The target is an anti-sigma factor antagonist from Bacillota, a type of protein that helps regulate bacterial sigma factors. Its binding site is a mostly helical surface, with hydrophobic side chains and glycines bordered by polar and charged residues.

Target sequence: MENKIRISTFDNGLIIKISGELDSYKTLAYKTKIRKEMERSQPLYLIFDFKNLQFLDSAGIGLVLGRYNEVKNYGGEVGVIGLSSYAEKIVKISGLSSVIGIYKSLAQFKKEVEVKNG

Starting binder, a 66-residue minibinder: SSSEAYEEVAEGAMAEIEKYPDEFAEIAKKHGMTAEEFYEGLKNGEESPELFAVFQEFLLLALKKQ

Every structure here is predicted, and every binding outcome is inferred from those structures without measurement.

The starting binder relies mainly on two helices. In its helix 1, Ala5, Tyr6, Glu8 and Val9 cover the area around target Leu65, Tyr68, Asn69 and Val99. In its helix 4, Phe52, Phe55, Gln56, Leu59, Ala62 and Leu63 span the surface from target Ser58 to Ile90, Ile93 and Tyr86. Each candidate is made from the best design so far and compared with it. Mutations are always in the binder.

## Candidate 1: A13F and F52I

Predicted engagement of the target by the A13F, F52I variant wanes sharply. Binder Ala13 only grazes target Ile93, Ser94 and Gly95, while the backbone of binder Phe52 hydrogen bonds to target Ser58. The variant cannot be placed reliably on the target. A ring at position 13 may crowd the interface, or the ring at 52 may be missed, but the pair does not separate these possibilities.

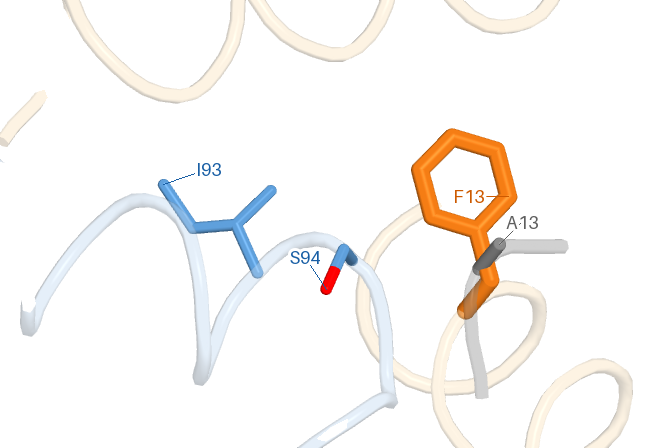
A13F, with the old side chain in gray, the new one in orange, and target Ile93 and Ser94 in blue. Only one of the repeated predictions is pictured each time, with dashes for its possible hydrogen bonds; the discussion ignores those that don't recur across predictions.

## Candidate 2: A5P and E8I

Against the target, the A5P, E8I form is predicted to perform better than the starting design. Binder Ala5 touches target Tyr68, whereas proline also reaches Asn69 and Lys72. Binder Ile8 keeps the glutamate's contact with target Val99 and gives up Ser98. Proline is often comfortable at the start of a helix, and isoleucine offers valine a nonpolar partner, so either could help. Both are carried forward.

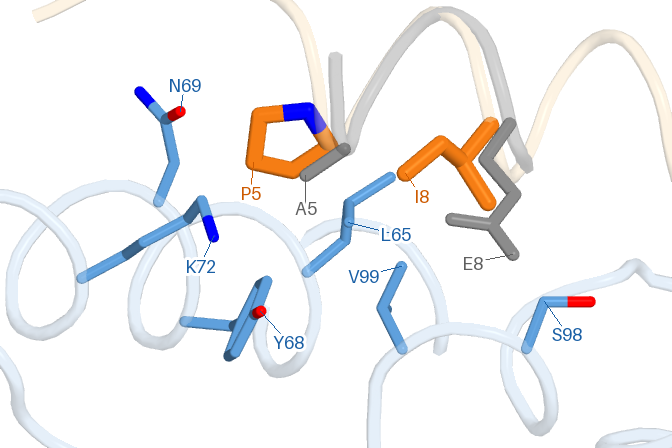
A5P and E8I beside target Tyr68, Asn69, Lys72, Ser98 and Val99.

## Candidate 3: P5L

P5L is expected to make the binder far less potent than the best design so far. Leucine retains target Tyr68 and Asn69 and adds Leu65 and Val99, but loses Lys72. Elsewhere, binder Gln66 parts from target Ile93. Added hydrophobic contact is no guarantee of improvement, and a compact residue may seat this end of the helix better. Pro5 stays.

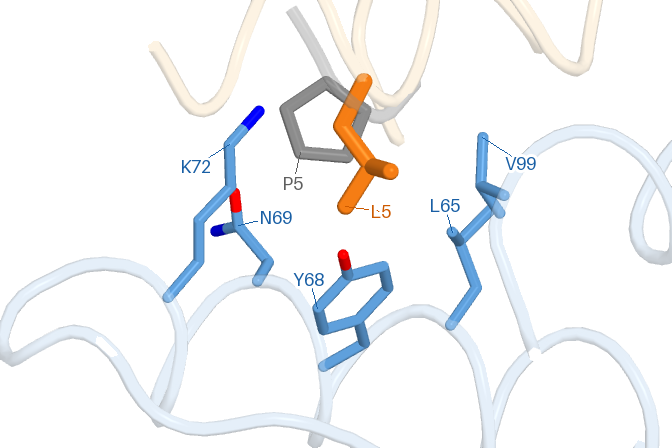
P5L among target Leu65, Tyr68, Asn69, Lys72 and Val99.

## Candidate 4: Y20N and L59I

With Y20N and L59I, modelled engagement falls steeply. Binder position 20, in a loop, has no lasting contact with the target in either form. Binder Leu59 rests against target Ser58, Ile90, Ile93 and Ser94, and isoleucine loses Ile90. The binder also shifts, drawing its Val9 away from target Gly95 and Val99 and its Glu16 away from target Ile93. Either mutation could cause that movement, and neither is kept.

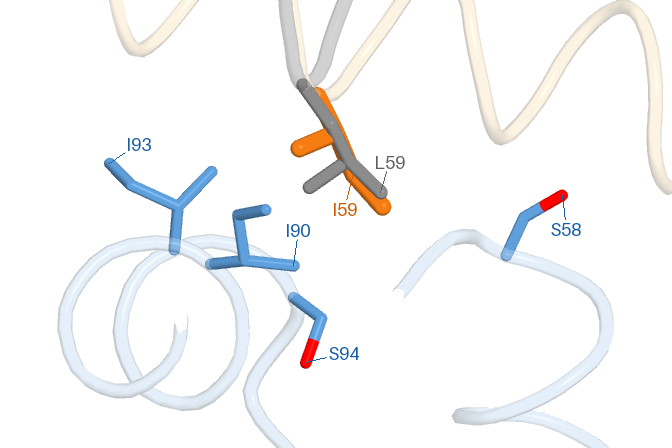
L59I with target Ser58, Ile90, Ile93 and Ser94.

## Candidate 5: L63K

The L63K form performs far worse in the predictions than the best design so far. Binder Leu63 lies against target Tyr86 and Lys89, and with lysine no dependable bound arrangement emerges. A likely explanation is that the mutation gives up hydrophobic packing while bringing a positive charge near the target's lysine.

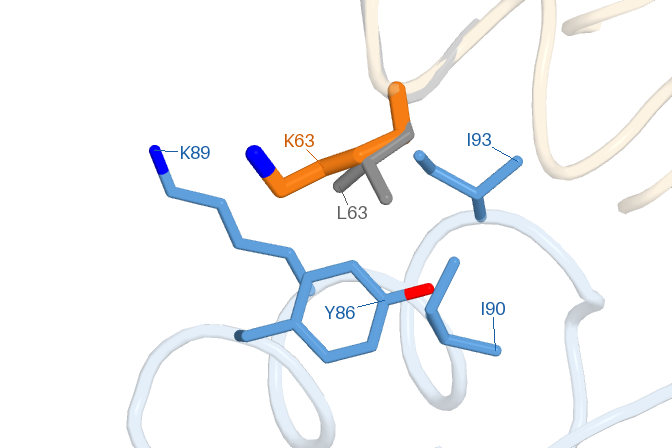
L63K near target Tyr86, Lys89, Ile90 and Ile93.

## Candidate 6: Y6W and L59A

Y6W and L59A together are predicted to leave the binder much less potent. Beforehand, binder Tyr6 covers target Leu65 and Asn69, and binder Leu59 fills the space by target Ile90 and Ile93. Afterwards, the binder's placement is uncertain. Tryptophan may be too large for the first spot, or alanine too small for the second.

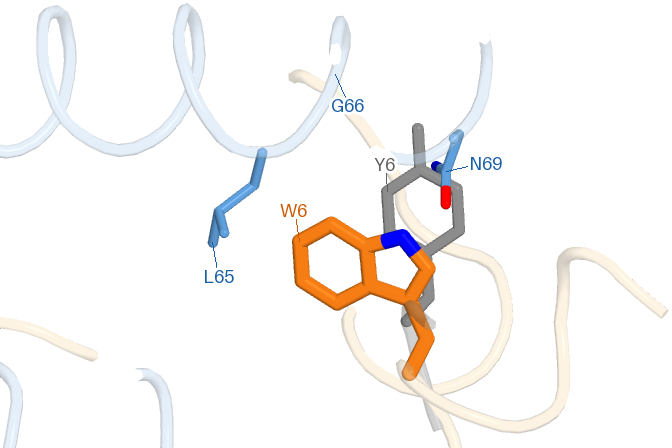
Y6W alongside target Leu65, Gly66 and Asn69.

## Candidate 7: S2F and V9I

Computed engagement by the S2F, V9I variant weakens greatly. Binder Ser2 brushes target Asn69, while phenylalanine finds no stable partner. Binder Ile9 keeps the valine's contacts with target Leu65, Gly95 and Val99 and adds Leu96, but binder Pro5 loses target Lys72. Extra bulk at position 9 might displace helix 1, although the phenylalanine could also be responsible.

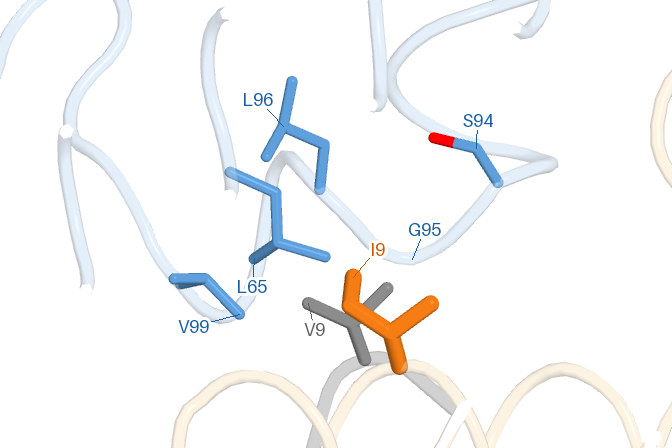
V9I among target Leu65, Ser94, Gly95, Leu96 and Val99.

## Candidate 8: L59V and L63Q

Against the target, the L59V, L63Q form is expected to fare far worse than the best design so far. The two binder leucines cover a stretch including target Tyr86, Lys89, Ile90 and Ile93, and their replacements yield no trustworthy complex. Valine has a shorter reach and glutamine is polar, so each plausibly erodes the hydrophobic face of helix 4.

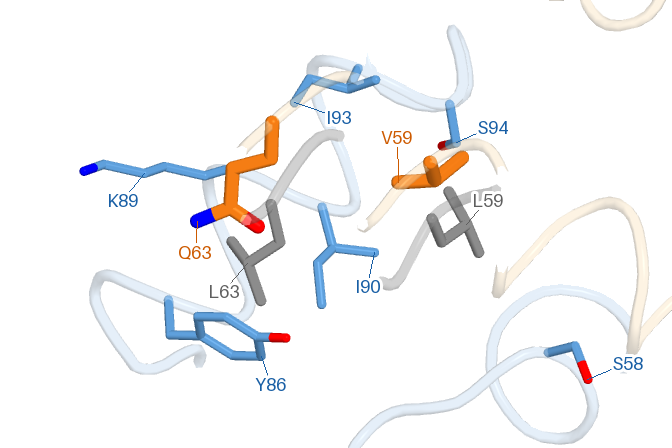
L59V and L63Q with target Ser58, Tyr86, Lys89, Ile90, Ile93 and Ser94.

## Candidate 9: A13L

A13L leaves the binder's predicted potency about the same. Where alanine skims target Ile93, Ser94 and Gly95, leucine settles against Ser94, and binder Phe55 gains contact with target Ile61. Position 13 therefore seems to have room for a larger side chain without benefiting from it. The mutation is not carried forward.

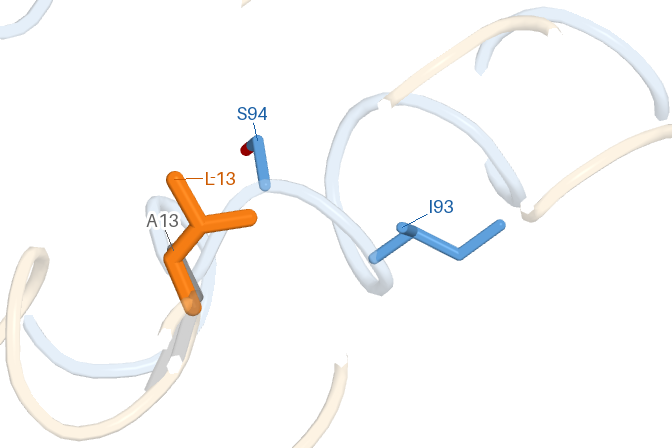
A13L next to target Ile93 and Ser94.

## Candidate 10: V9E and F55Y

Engagement by the V9E, F55Y variant is predicted to drop sharply. Binder Val9 sits among target Leu65, Gly95 and Val99, and binder Phe55 meets target Ser58 and Ser94. The variant's position is too uncertain to assign new contacts. Burying a carboxylate in the valine's nonpolar surroundings is probably costly, but the added hydroxyl at position 55 may contribute.

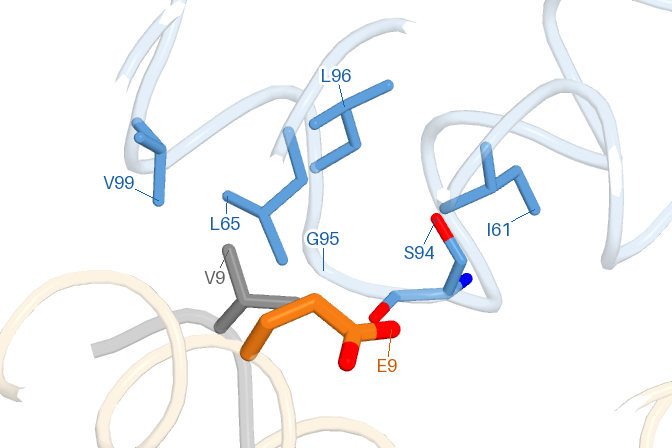
V9E amid target Ile61, Leu65, Gly95, Leu96 and Val99.

## Candidate 11: F55V

The F55V form is computed to perform far below the best design so far. With valine replacing the ring that lies against target Ser58 and Ser94, the binder finds no convincing seat. Valine may be too short to bridge these residues, and its branching close to the backbone is also less favorable in a helix.

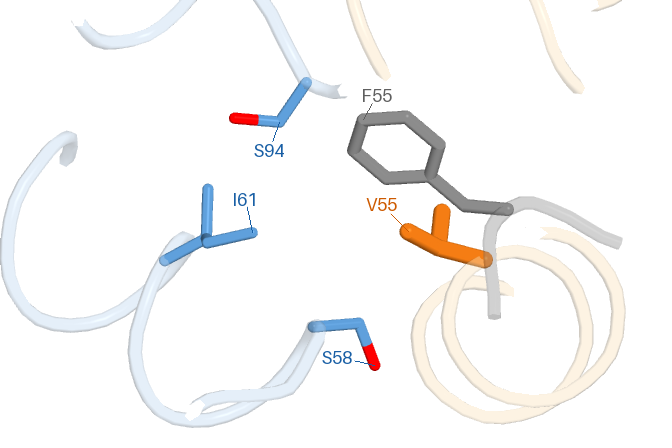
F55V facing target Ser58, Ile61 and Ser94.

## Candidate 12: G12A

G12A is predicted to render the binder more potent than the best design so far. Binder Gly12 makes only glancing contact with target Ile93 and Gly95, whereas alanine rests against Gly95. The new methyl group probably fills space left by the target glycine's lack of a side chain, and alanine may also steady helix 1. G12A is carried forward with A5P and E8I.

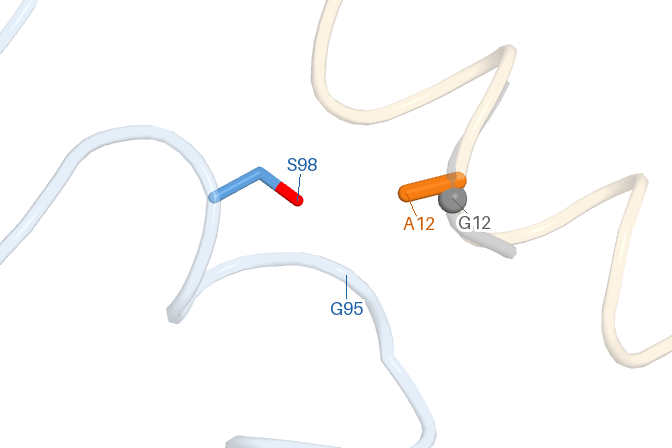
G12A opposite target Gly95 and Ser98.

## Candidate 13: L42F and F55W

With L42F and F55W, predicted engagement declines greatly. Binder Leu42, in helix 3, has no regular target partner, but phenylalanine reaches target Leu65. Binder Trp55 keeps target Ser58 and Ser94 and adds Ile61. These gains do not explain the result, though two enlarged side chains might compete for space. The pair is discarded.

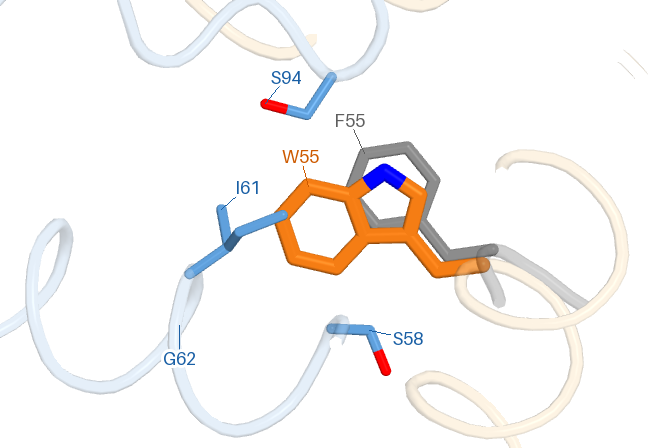
F55W with target Ser58, Ile61, Gly62 and Ser94.

## Candidate 14: A13S and F52I

The A13S, F52I form is modelled to perform worse than the best design so far. Binder Ser13 replaces the alanine's faint contacts with a hydrogen bond to the backbone of target Ser94. Binder Ile52 preserves its backbone hydrogen bond to target Ser58 but loses the phenylalanine's contact with target Ala59. That loss, or the cost of stripping water from serine, may outweigh the new bond.

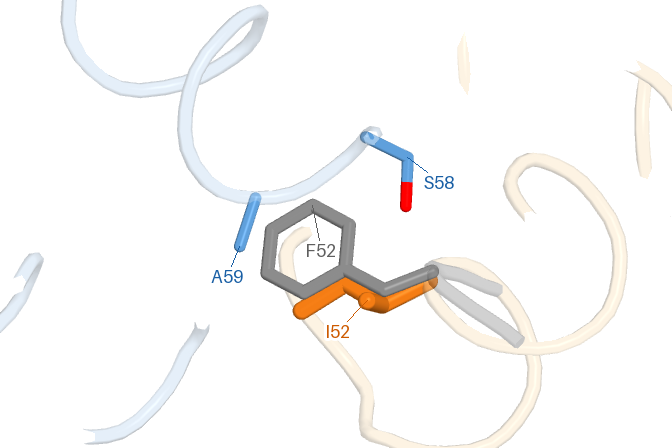
F52I beside target Ser58 and Ala59.

## Candidate 15: E18A

E18A is expected to leave the binder about equally potent. Position 18 belongs to helix 1, but neither glutamate nor alanine holds a contact with the target, which fits the neutral result. Binder Glu18 is retained.

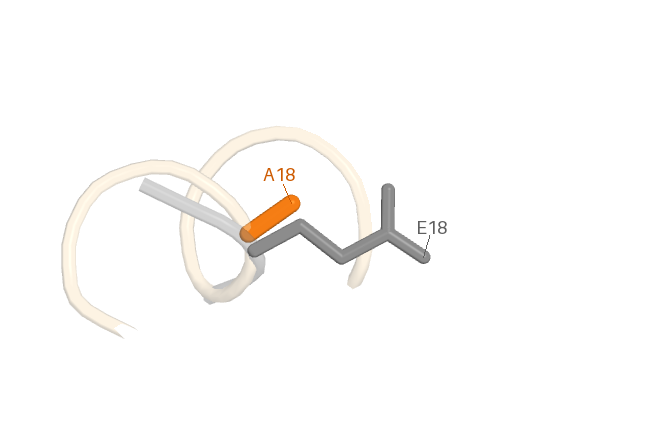
E18A, with no target residue close enough to be drawn.

## Candidate 16: F55W and L59I

Predicted engagement by the F55W, L59I variant intensifies. Binder Trp55 keeps target Ser58 and Ser94, adds Ile61, and hydrogen bonds to the Ser94 backbone, something a phenylalanine ring has no NH to do. Binder Ile59 releases target Ser58 but holds Ile90, Ile93 and Ser94, while binder Phe58 gains target Ile93.

Each mutation appears earlier in a much poorer candidate, with a different partner. Context evidently matters: isoleucine may make room for the larger ring one helical turn away, though neither mutation is tested alone. Both are carried forward.

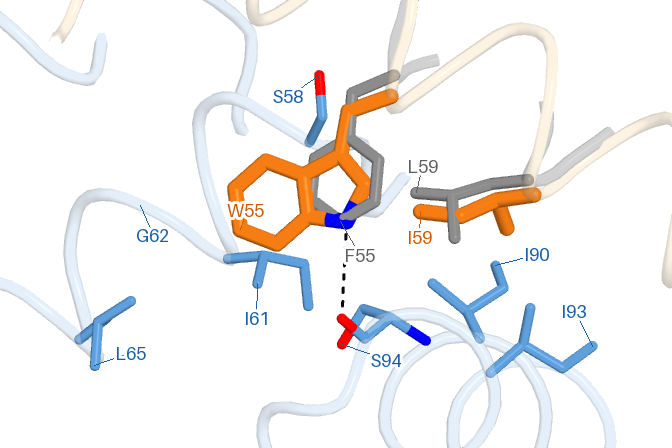
F55W and L59I among target Ser58, Ile61, Ile90, Ile93 and Ser94.

## Candidate 17: W55Q

Against the target, the W55Q form is predicted to perform on a par with the best design so far. Glutamine keeps target Ser58 but loses Ile61 and Ser94, including the hydrogen bond. Elsewhere, binder Glu16 forms a salt bridge with target Lys92 and binder Gln56 gains a backbone hydrogen bond to target Ser58, although binder Lys19 also brings a like charge near target Lys92. The new polar interactions may offset the lost packing. Trp55 stays.

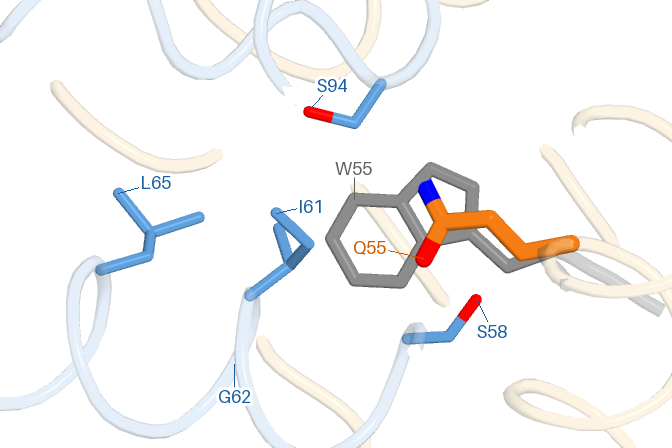
W55Q near target Ser58, Ile61, Gly62, Leu65 and Ser94.

## Candidate 18: V9P and A13L

V9P with A13L is computed to make the binder far less potent. Binder Val9 nestles among target Leu65, Gly95, Leu96 and Val99, and binder Ala13 lightly touches the area around target Ser94. The variant has no reliable bound position. Since A13L alone is tolerated in an earlier design, suspicion falls on proline, which tends to disrupt a helix beyond its first turn.

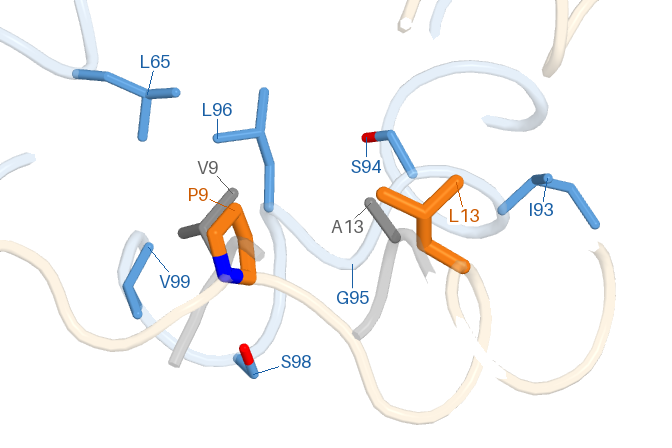
V9P and A13L with target Leu65, Ile93, Ser94, Gly95, Leu96 and Val99.

## Candidate 19: V9I and A62N

Modelled engagement by the V9I, A62N variant wanes steeply. Binder Ile9 keeps target Leu65 and Gly95 but loses Leu96 and Val99, and binder Asn62 scarcely reaches target Ile93, where alanine rests. Binder Ala12 and Glu16 also lose target Gly95 and Ile93, respectively, and the hydrogen bond from binder Trp55 disappears. Either larger residue may hold the binder away from the surface. Neither is kept.

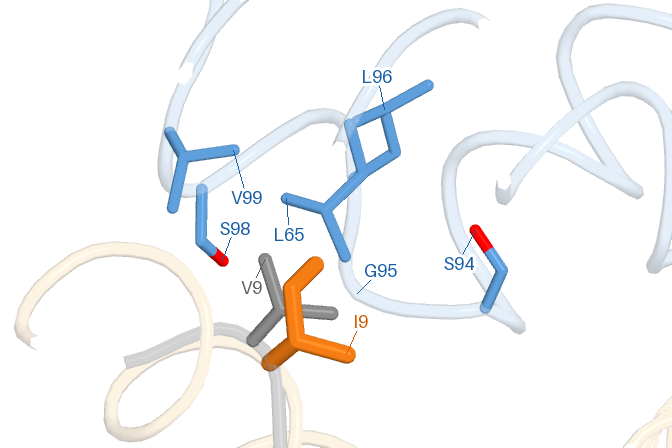
V9I surrounded by target Leu65, Gly95, Leu96, Ser98 and Val99.

## The final design and what the target favors

The best design overall is candidate 16, which carries A5P, E8I, G12A, F55W and L59I. It is predicted to bind far better than the starting design, and its interface is modelled with confidence.

Final sequence: SSSEPYEIVAEAAMAEIEKYPDEFAEIAKKHGMTAEEFYEGLKNGEESPELFAVWQEFILLALKKQ

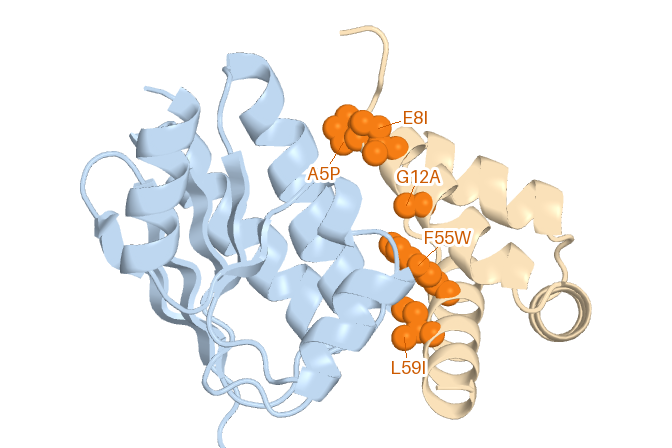
The final complex, with the target in pale blue, the binder in pale orange, and side chains that differ from the start as orange spheres.

On binder helix 1, the predictions favor closely fitting, largely nonpolar side chains. Valine at 9 suits the patch formed by target Leu65, Gly95, Leu96 and Val99, and alanine at 12 suits target Gly95, the only improvement traced to a single mutation. Proline at 5 and isoleucine at 8 are favored as a pair, with binder Tyr6 retained against target Leu65 and Asn69.

On binder helix 4, they favor tryptophan at 55 together with isoleucine at 59, covering target Ser58, Ile61, Ile90, Ile93 and Ser94, although glutamine at 55 does about as well in that setting. Leucine at 63 covers the area around target Tyr86 and Lys89, and binder Phe52 and Ala62 remain. Polar support comes from hydrogen bonds to target Ser58 and from salt bridges joining binder Glu4 and Glu47 to target Lys72 and Lys31, respectively.

The predictions argue most directly against leucine at binder position 5, valine at 55 and lysine at 63. Replacing binder Val9 or Phe52, or shortening residue 59, also looks unfavorable, but that evidence comes only from paired mutations. Throughout, they favor a close fit of both helices over simply adding bulk or contacts.